# Mutating a minibinder against a Paenibacillus phage tail terminator protein

The target is a phage tail terminator family protein from an unclassified Paenibacillus, or possibly one domain of it. Its site comprises several strands and adjoining loops, where hydrophobic side chains lie among arginines.

Target sequence: MITVNDMRIGVVSALERLFPDVPVNSEGSGQGTRGPCLHVELASVSQVRIFGRRYKRTHSFVIRYIPGESTQASNDEFHGKGERLCEGLELIEAGGGLCRGSDMKYEIAEGVLHFSVNYGFHVMREQAQGTKMRHLEQEGTVKDG

Starting binder, 63 residues: QYYYLTPEELAAELFKGLDAVKKGEKPPDDLFENEEDVKAAEKLVKEDPEILELYEKLKKENQ

The two are predicted to dock like this:
Amino acid sequence: MITVNDMRIGVVSALERLFPDVPVNSEGSGQGTRGPCLHVELASVSQVRIFGRRYKRTHSFVIRYIPGESTQASNDEFHGKGERLCEGLELIEAGGGLCRGSDMKYEIAEGVLHFSVNYGFHVMREQAQGTKMRHLEQEGTVKDG
Amino acid sequence: QYYYLTPEELAAELFKGLDAVKKGEKPPDDLFENEEDVKAAEKLVKEDPEILELYEKLKKENQ
């Protein structure tokens, strides 16, 4: 099973593997920023009905590469980082499974690279049944949640 | 409330439901509410690589 927090951990782990010399910060309040860093934000979680009681839950991440205070990153360096992010985040390991990134996009603004990616999994809405029907309670062994 | 639905579980539901529809049989209880749900399920299998892989594996095992 994979949770929202498993997704966050998976993204951080992938970034640490991809850029081992760059600290990764997720949702922490003001960390020291003397050297370059990567900030990971879970910007939104959306949920869309697909069929019946099955929904797709999508996690939208924003990853910001911030050069160090004494480092001035060129556009070539930013685009290099952006391309490596596209490649490195295409498949990540989260909650013991593989998740494919989608809707990848990056922008360079105000000396920061802003990279966006989505990861999703499916959920099922719990049945709101008032009374049990004995003959139907044995439907499917995977209903245990 | 919502429970996580594994890719394996979803692929199994999709296989059973879409196979029933293909054979003109009634799909499992409340799986599809209408024709649009069937189309959405078919689209999901076609467009989600992980679901497609698992779906095709089930299809081979039941052929």
């Amino acid at each position: 099973m994979i949770t929202v927090n498993d997704m966050r951990i998976g993204v951080v782990s992938a970034l640490e593997r991809l850029f081992p010399d760059v600290p990764v910060n997720s949702e922490g309040s003001g960390q020291g920023t003397r050297g370059p860093c990567l900030h990971v934000e879970l910007a939104s979680v959306s949920q869309v009905r697909i069929f019946g009681r099955r929904y797709k839950r999508t996690h939208s991440f924003v990853i910001r590469y911030i050069p160090g205070e004494s480092t001035q990153a060129s556009n070539d360096e930013f685009h290099g980082k952006g391309e490596r992010l596209c490649e490195g985040l295409e498949l990540i390991e989260a909650g013991g499974g593989l998740c494919r990134g989608s809707d990848m996009k990056y922008e360079i603004a105000e000396g920061v690279l802003h990279f966006s990616v989505n990861y999703g999994f499916h959920v099922m809405r719990e049945q709101a049944q008032g009374t049990k029907m004995r003959h139907l309670e044995q439907e499917g062994t995977v209903k245990d949640g | 409330q919502y429970y996580y639905l594994t890719p394996e579980e979803l692929a199994a539901e999709l296989f059973k439901g879409l196979d029933a529809v293909k054979k003109g049989e009634k799909p499992p209880d409340d799986l599809f509410e209408n024709e649009e749900d069937v189309k959405a399920a078919e689209k999901l299998v076609k467009e989600d690589p992980e679901i497609l892989e698992l779906y095709e594996k089930l299809k081979k095992e039941n052929q």

All structures are computed, and every statement about binding is a prediction from a modelled interface, not a measurement.

The binder's N-terminal strand pairs with the target backbone around Met124, while two helices and the loop between them meet the target segment from Arg49 to Arg54. Each mutant is made from, and compared with, the best design so far, called the baseline. Mutated residues always belong to the binder.

## Leu5 to Gln, Glu9 to Pro, Pro28 to His

Changing Leu5 to Gln, Glu9 to Pro and Pro28 to His is predicted to weaken binding greatly. Leu5, in a loop, rests against target Arg54, His122 and Val123, whereas Glu9 and Pro28 have little or no target contact. The mutant cannot be placed reliably. Lost hydrophobic packing or a proline disturbing helix 1 could be responsible.

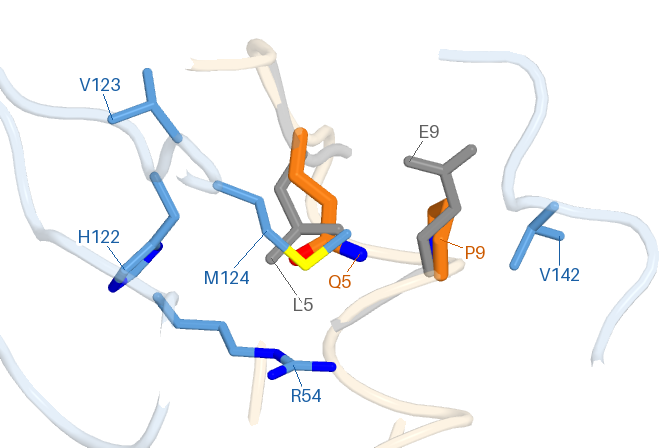
Leu5 to Gln and Glu9 to Pro are overlaid on the baseline pose near target Arg54, His122 and Val123, with old side chains gray, new ones orange and target residues blue. The close-ups each come from a single predicted structure, whose polar contacts are dashed; the text goes by what most predictions agree on, which may be fewer bonds.

## Tyr2 to Asp, Glu33 to Gln, Asp37 to Phe

With Tyr2 to Asp, Glu33 to Gln and Asp37 to Phe, the modelled interface deteriorates sharply. In the baseline strand, Tyr2 hydrogen-bonds to target Gln47 and lies against Tyr55, Val123 and Arg125. Binder Glu33 and Asp37 form salt bridges with target Arg49. Removing their charges is a plausible cause, but the mutant has no dependable pose.

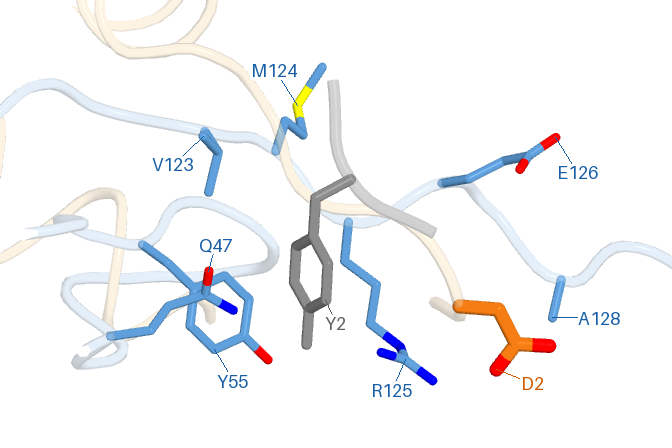
Tyr2 to Asp is overlaid on the baseline pose beside target Gln47, Tyr55, Val123 and Arg125.

## Tyr4 to Pro

The Tyr4 to Pro mutant is predicted to bind about as well as the baseline and is not kept. Tyrosine at this strand position touches target Met1, Ile2 and Phe121, while proline reaches only Ile2. The ring therefore appears dispensable here.

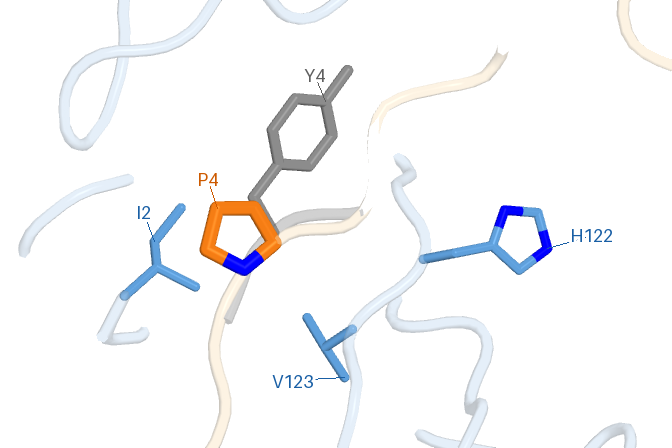
Tyr4 to Pro is shown near target Ile2, His122 and Val123, with the baseline overlaid on the mutant pose.

## Asp37 to Trp, Ala40 to Val, Ala41 to Val

Together, Asp37 to Trp, Ala40 to Val and Ala41 to Val are predicted to weaken binding severely. All sit in helix 2, where Asp37 pairs with target Arg49 and hydrogen-bonds to the Gly52 backbone, and the alanines meet target Ile50 and Phe51. No reliable pose emerges, perhaps because of the lost charge or added bulk.

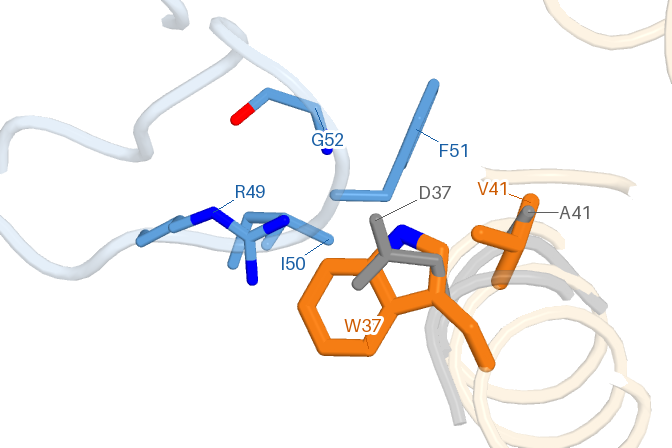
Asp37 to Trp and Ala41 to Val are overlaid on the baseline pose at target Arg49 through Gly52.

## Leu5 to Gln, Leu31 to Ser, Leu44 to Ile

A mutant carrying Leu5 to Gln, Leu31 to Ser and Leu44 to Ile is predicted to bind far worse. Gln5 retains the backbone hydrogen bond to target His122 but loses packing against Arg54 and Val123. Binder Glu33 also releases target Arg49. These losses seem to outweigh new polar contacts from binder Ser31 and Asp29 to target Arg54, and the packing of binder Ile44 against target Ile50 and Phe51.

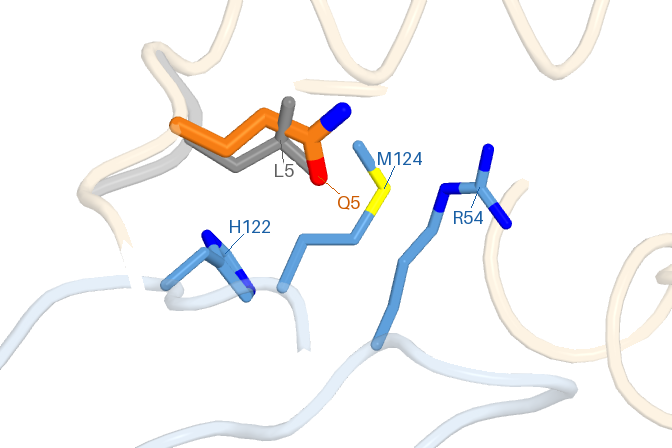
Leu5 to Gln is shown near target Arg54, His122 and Met124, with the baseline overlaid on the mutant pose.

## Tyr2 to Pro

Tyr2 to Pro leaves predicted binding essentially unchanged, so the baseline stands. Proline touches only target Val123, and binder Gln1 loses its backbone hydrogen bond to target Glu126. A new hydrogen bond between binder Asp30 and target Arg54 may compensate. Losing the tyrosine alone thus seems insufficient to explain the earlier result with Asp2.

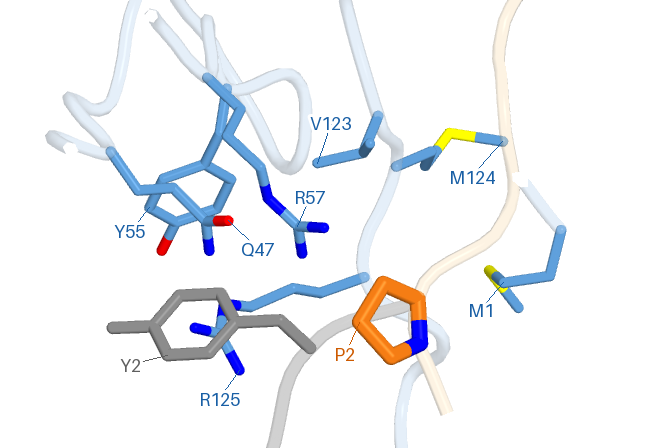
Tyr2 to Pro is shown among target Gln47, Tyr55, Val123 and Arg125.

## Tyr2 to Arg, Glu13 to Arg, Leu44 to Phe

Combining Tyr2 to Arg, Glu13 to Arg and Leu44 to Phe makes the modelled interface deteriorate markedly. Glu13, in helix 1, forms a salt bridge with target Arg54, so reversing its charge probably causes repulsion. Binder Arg2 would likewise lie near target Arg125, while Phe44 enlarges a residue that only grazes the target. Without a credible pose, these explanations remain tentative.

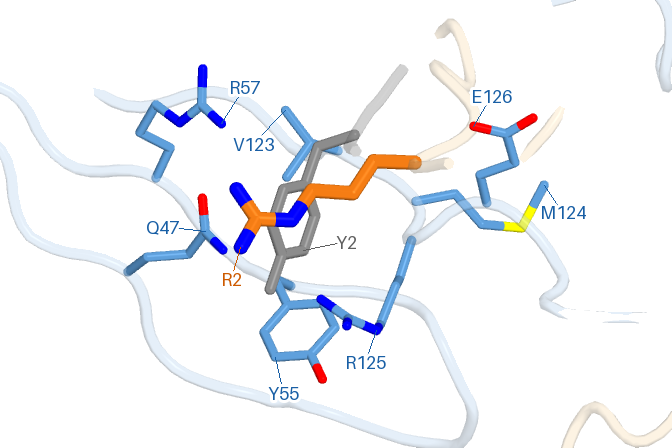
Tyr2 to Arg is overlaid on the baseline pose near target Tyr55, Arg57 and Arg125.

## Leu5 to Pro, Leu10 to Lys, Leu44 to Lys

After Leu5 to Pro, Leu10 to Lys and Leu44 to Lys, the design is predicted to bind much worse. Its placement is uncertain. Proline may disrupt the backbone pairing with target His122, and lysine at position 10 puts a charge where leucine covers target Phe51 and His122. Neither effect can be separated from that of Lys44.

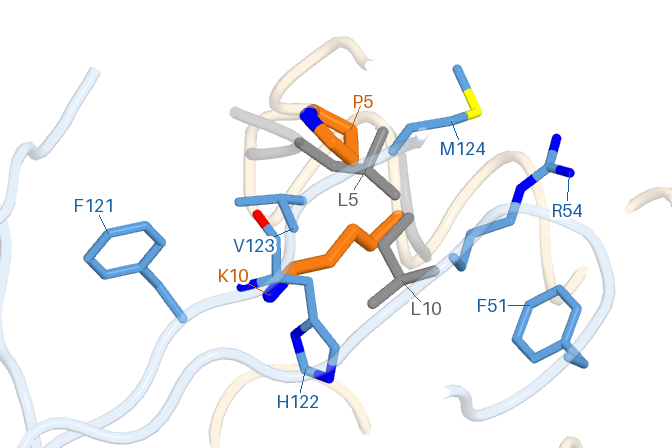
Leu5 to Pro and Leu10 to Lys are overlaid on the baseline pose near target Phe51, Arg54 and His122.

## Glu13 to Asn, Ala40 to Val, Ala41 to Val

Glu13 to Asn, Ala40 to Val and Ala41 to Val are jointly predicted to weaken binding. The salt bridge to target Arg54 becomes a hydrogen bond. The valines still reach target Ile50 and Phe51, but binder Leu31 leaves that ring. The missing charge, the extra bulk or both may account for the decline.

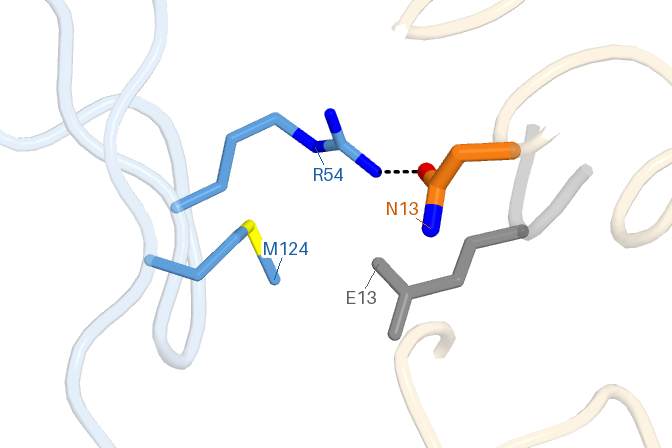
Glu13 to Asn is shown beside target Arg54 and Met124.

## Phe32 to His

With Phe32 to His, predicted binding holds steady, and the starting design remains the baseline. This loop residue and binder Ala41 lose contact with target Phe51, and binder Glu33 separates from target Arg49. A new salt bridge from binder Asp30 to target Arg54 may offset the losses.

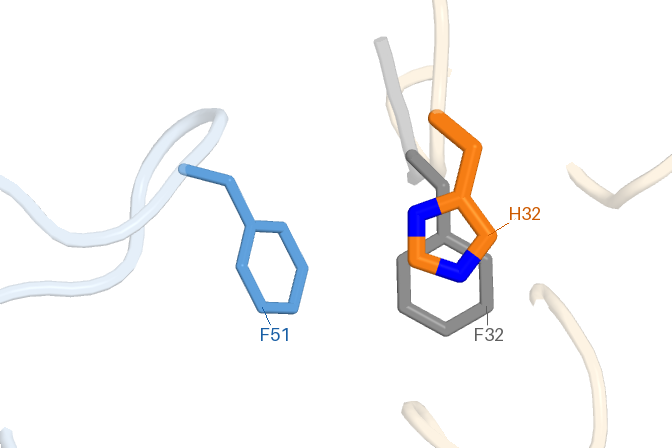
Phe32 to His is shown with target Phe51.

## Glu13 to Asp

Glu13 to Asp is predicted to strengthen binding, and this mutant becomes the baseline. The shorter acid preserves the salt bridge with target Arg54, although binder Leu31 no longer touches target Phe51. Aspartate may hold its charge in place with less flexibility, but the contacts alone do not explain the gain.

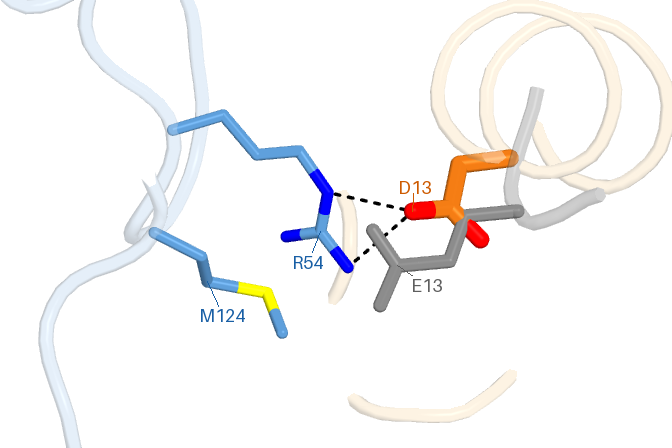
Glu13 to Asp is shown beside target Arg54 and Met124.

## Glu33 to Asp

Shortening Glu33 to Asp makes no appreciable difference to predicted binding and is not carried forward. Either acid pairs with target Arg49, suggesting that this loop accommodates both lengths. Binder Asp30 also gains a hydrogen bond to target Arg54, without evident benefit.

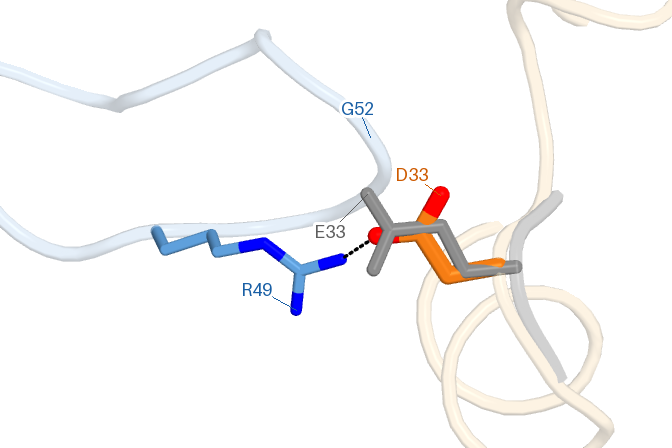
Glu33 to Asp is shown near target Arg49 and Gly52, with the baseline overlaid on the mutant pose.

## Val21 to Leu

The Val21 to Leu mutant is predicted to bind much like the baseline, which is retained. Neither side chain at this helix 1 position contacts the target consistently, which probably explains the result. Elsewhere, binder Glu33 settles against target Gly52.

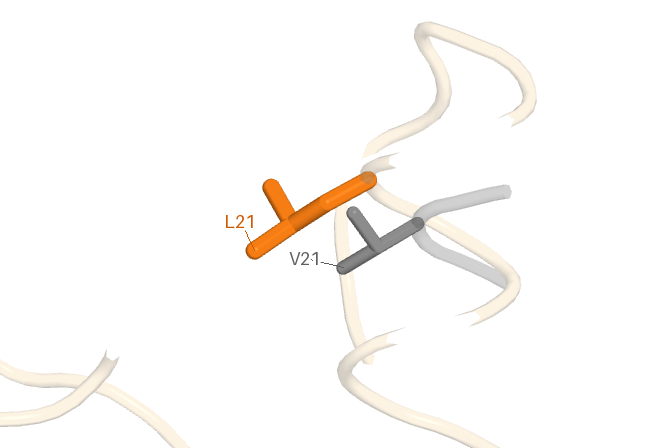
Val21 to Leu is shown with no target residue near enough to draw.

## Leu10 to Tyr

On changing Leu10 to Tyr, the modelled interface deteriorates substantially. Tyrosine still meets target Phe51 and His122 and adds Arg54, while binder Leu5 gains target Met124. Added contacts do not explain the decline, but a large ring with a polar tip may fit poorly in this hydrophobic spot.

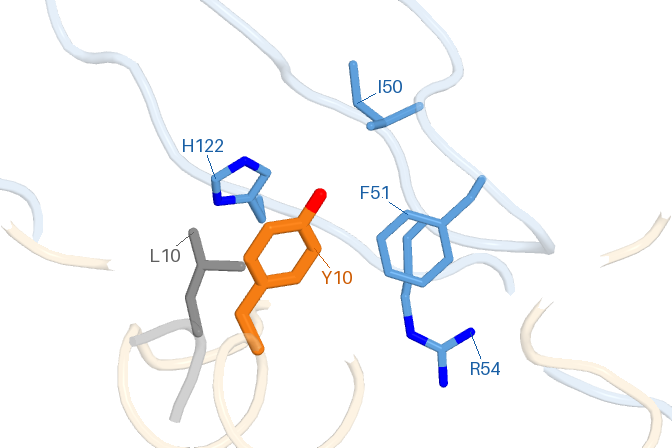
Leu10 to Tyr is shown among target Ile50, Phe51, Arg54 and His122.

## Tyr4 to Phe

The Tyr4 to Phe mutant is predicted to bind better and becomes the baseline, with Asp13 retained. The ring lies against target Phe121 before and after. Removing the hydroxyl may suit this nonpolar neighbour, which could also explain why proline, lacking both hydroxyl and ring, breaks even.

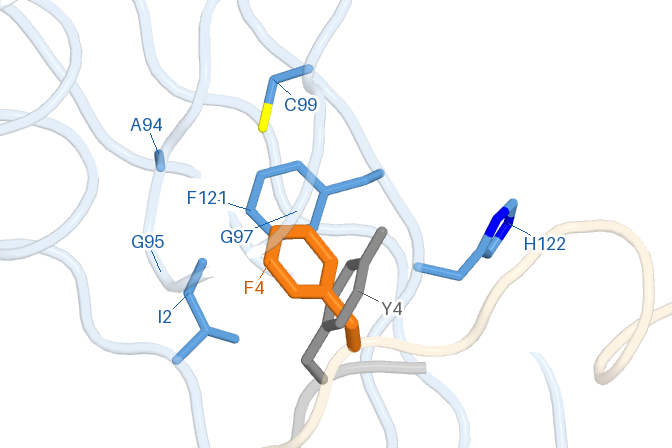
Tyr4 to Phe is shown near target Ile2, Phe121 and His122.

## Asp37 to Tyr

Asp37 to Tyr is predicted to weaken binding greatly. Tyrosine keeps contact with target Phe51 but forfeits the Arg49 salt bridge and Gly52 hydrogen bond. Packing also loosens at binder Leu5, Leu10 and Asp13, although Leu44 gains target Ile50. This single mutation suggests that replacing the acid with an aromatic also hurts the earlier Phe37 and Trp37 mutants.

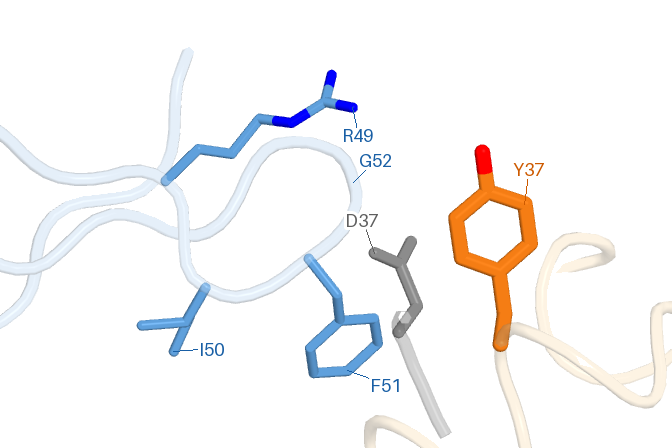
Asp37 to Tyr is shown at target Arg49, Ile50, Phe51 and Gly52.

## Tyr3 to Arg, Thr6 to Ser, Leu14 to Ile

With Tyr3 to Arg, Thr6 to Ser and Leu14 to Ile, the modelled interface improves, and all three are kept. Arg3 preserves the strand's backbone pairing with target Met124, packs against it, and replaces a hydrogen bond to target Glu126 with a salt bridge. Binder Ser6 makes no steady contact, Ile14 still meets target Phe51, and binder Asp37 loses its hydrogen bond to target Gly52. The new charge pair may drive the gain, but no mutant isolates it.

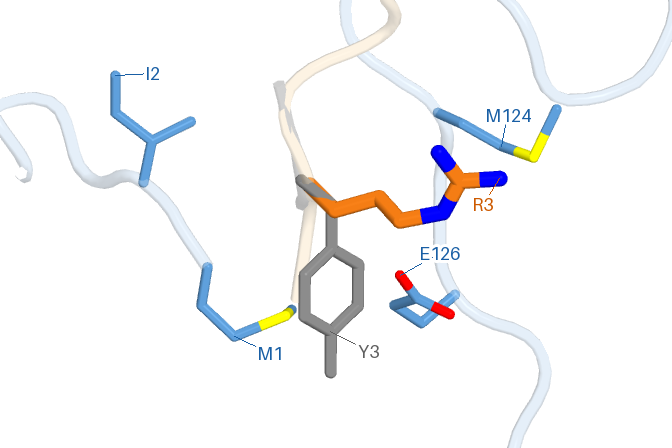
Tyr3 to Arg is shown near target Met1, Ile2, Met124 and Glu126.

## The resulting design

Best sequence overall: QYRFLSPEELAADIFKGLDAVKKGEKPPDDLFENEEDVKAAEKLVKEDPEILELYEKLKKENQ

It carries Tyr3 to Arg, Tyr4 to Phe, Thr6 to Ser, Glu13 to Asp and Leu14 to Ile. Its interface is modelled with confidence, and it is predicted to bind far better than the start.

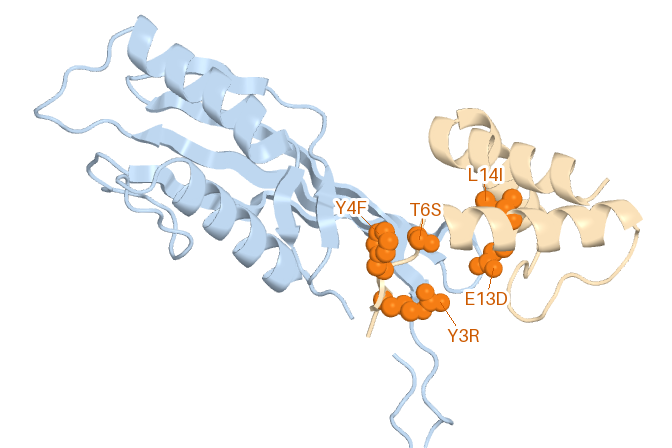
The final complex shows the target in pale blue, the binder in pale orange and the mutated side chains as orange spheres.

The predictions favor a binder whose first residues pair with the target backbone from His122 to Glu126. Phenylalanine suits position 4, and arginine at position 3 complements target Glu126, though it is tested only in combination. Target Phe51 calls for a hydrophobic surround, supplied by binder Leu10, Ile14, Leu31 and Ala41, with Leu5 covering the neighbouring target strand. The target's arginines call for acids: aspartate at binder position 13 for Arg54, and aspartate at 37 with either acid at 33 for Arg49.

Binder positions 2, 21 and 32 each tolerate a substitution. The predictions argue most directly against tyrosine at positions 10 and 37. On evidence from combined mutations only, they also disfavor other aromatics at 37, replacing Leu5, lysine at 10, losing the acid at 13, and enlarging Ala40 and Ala41.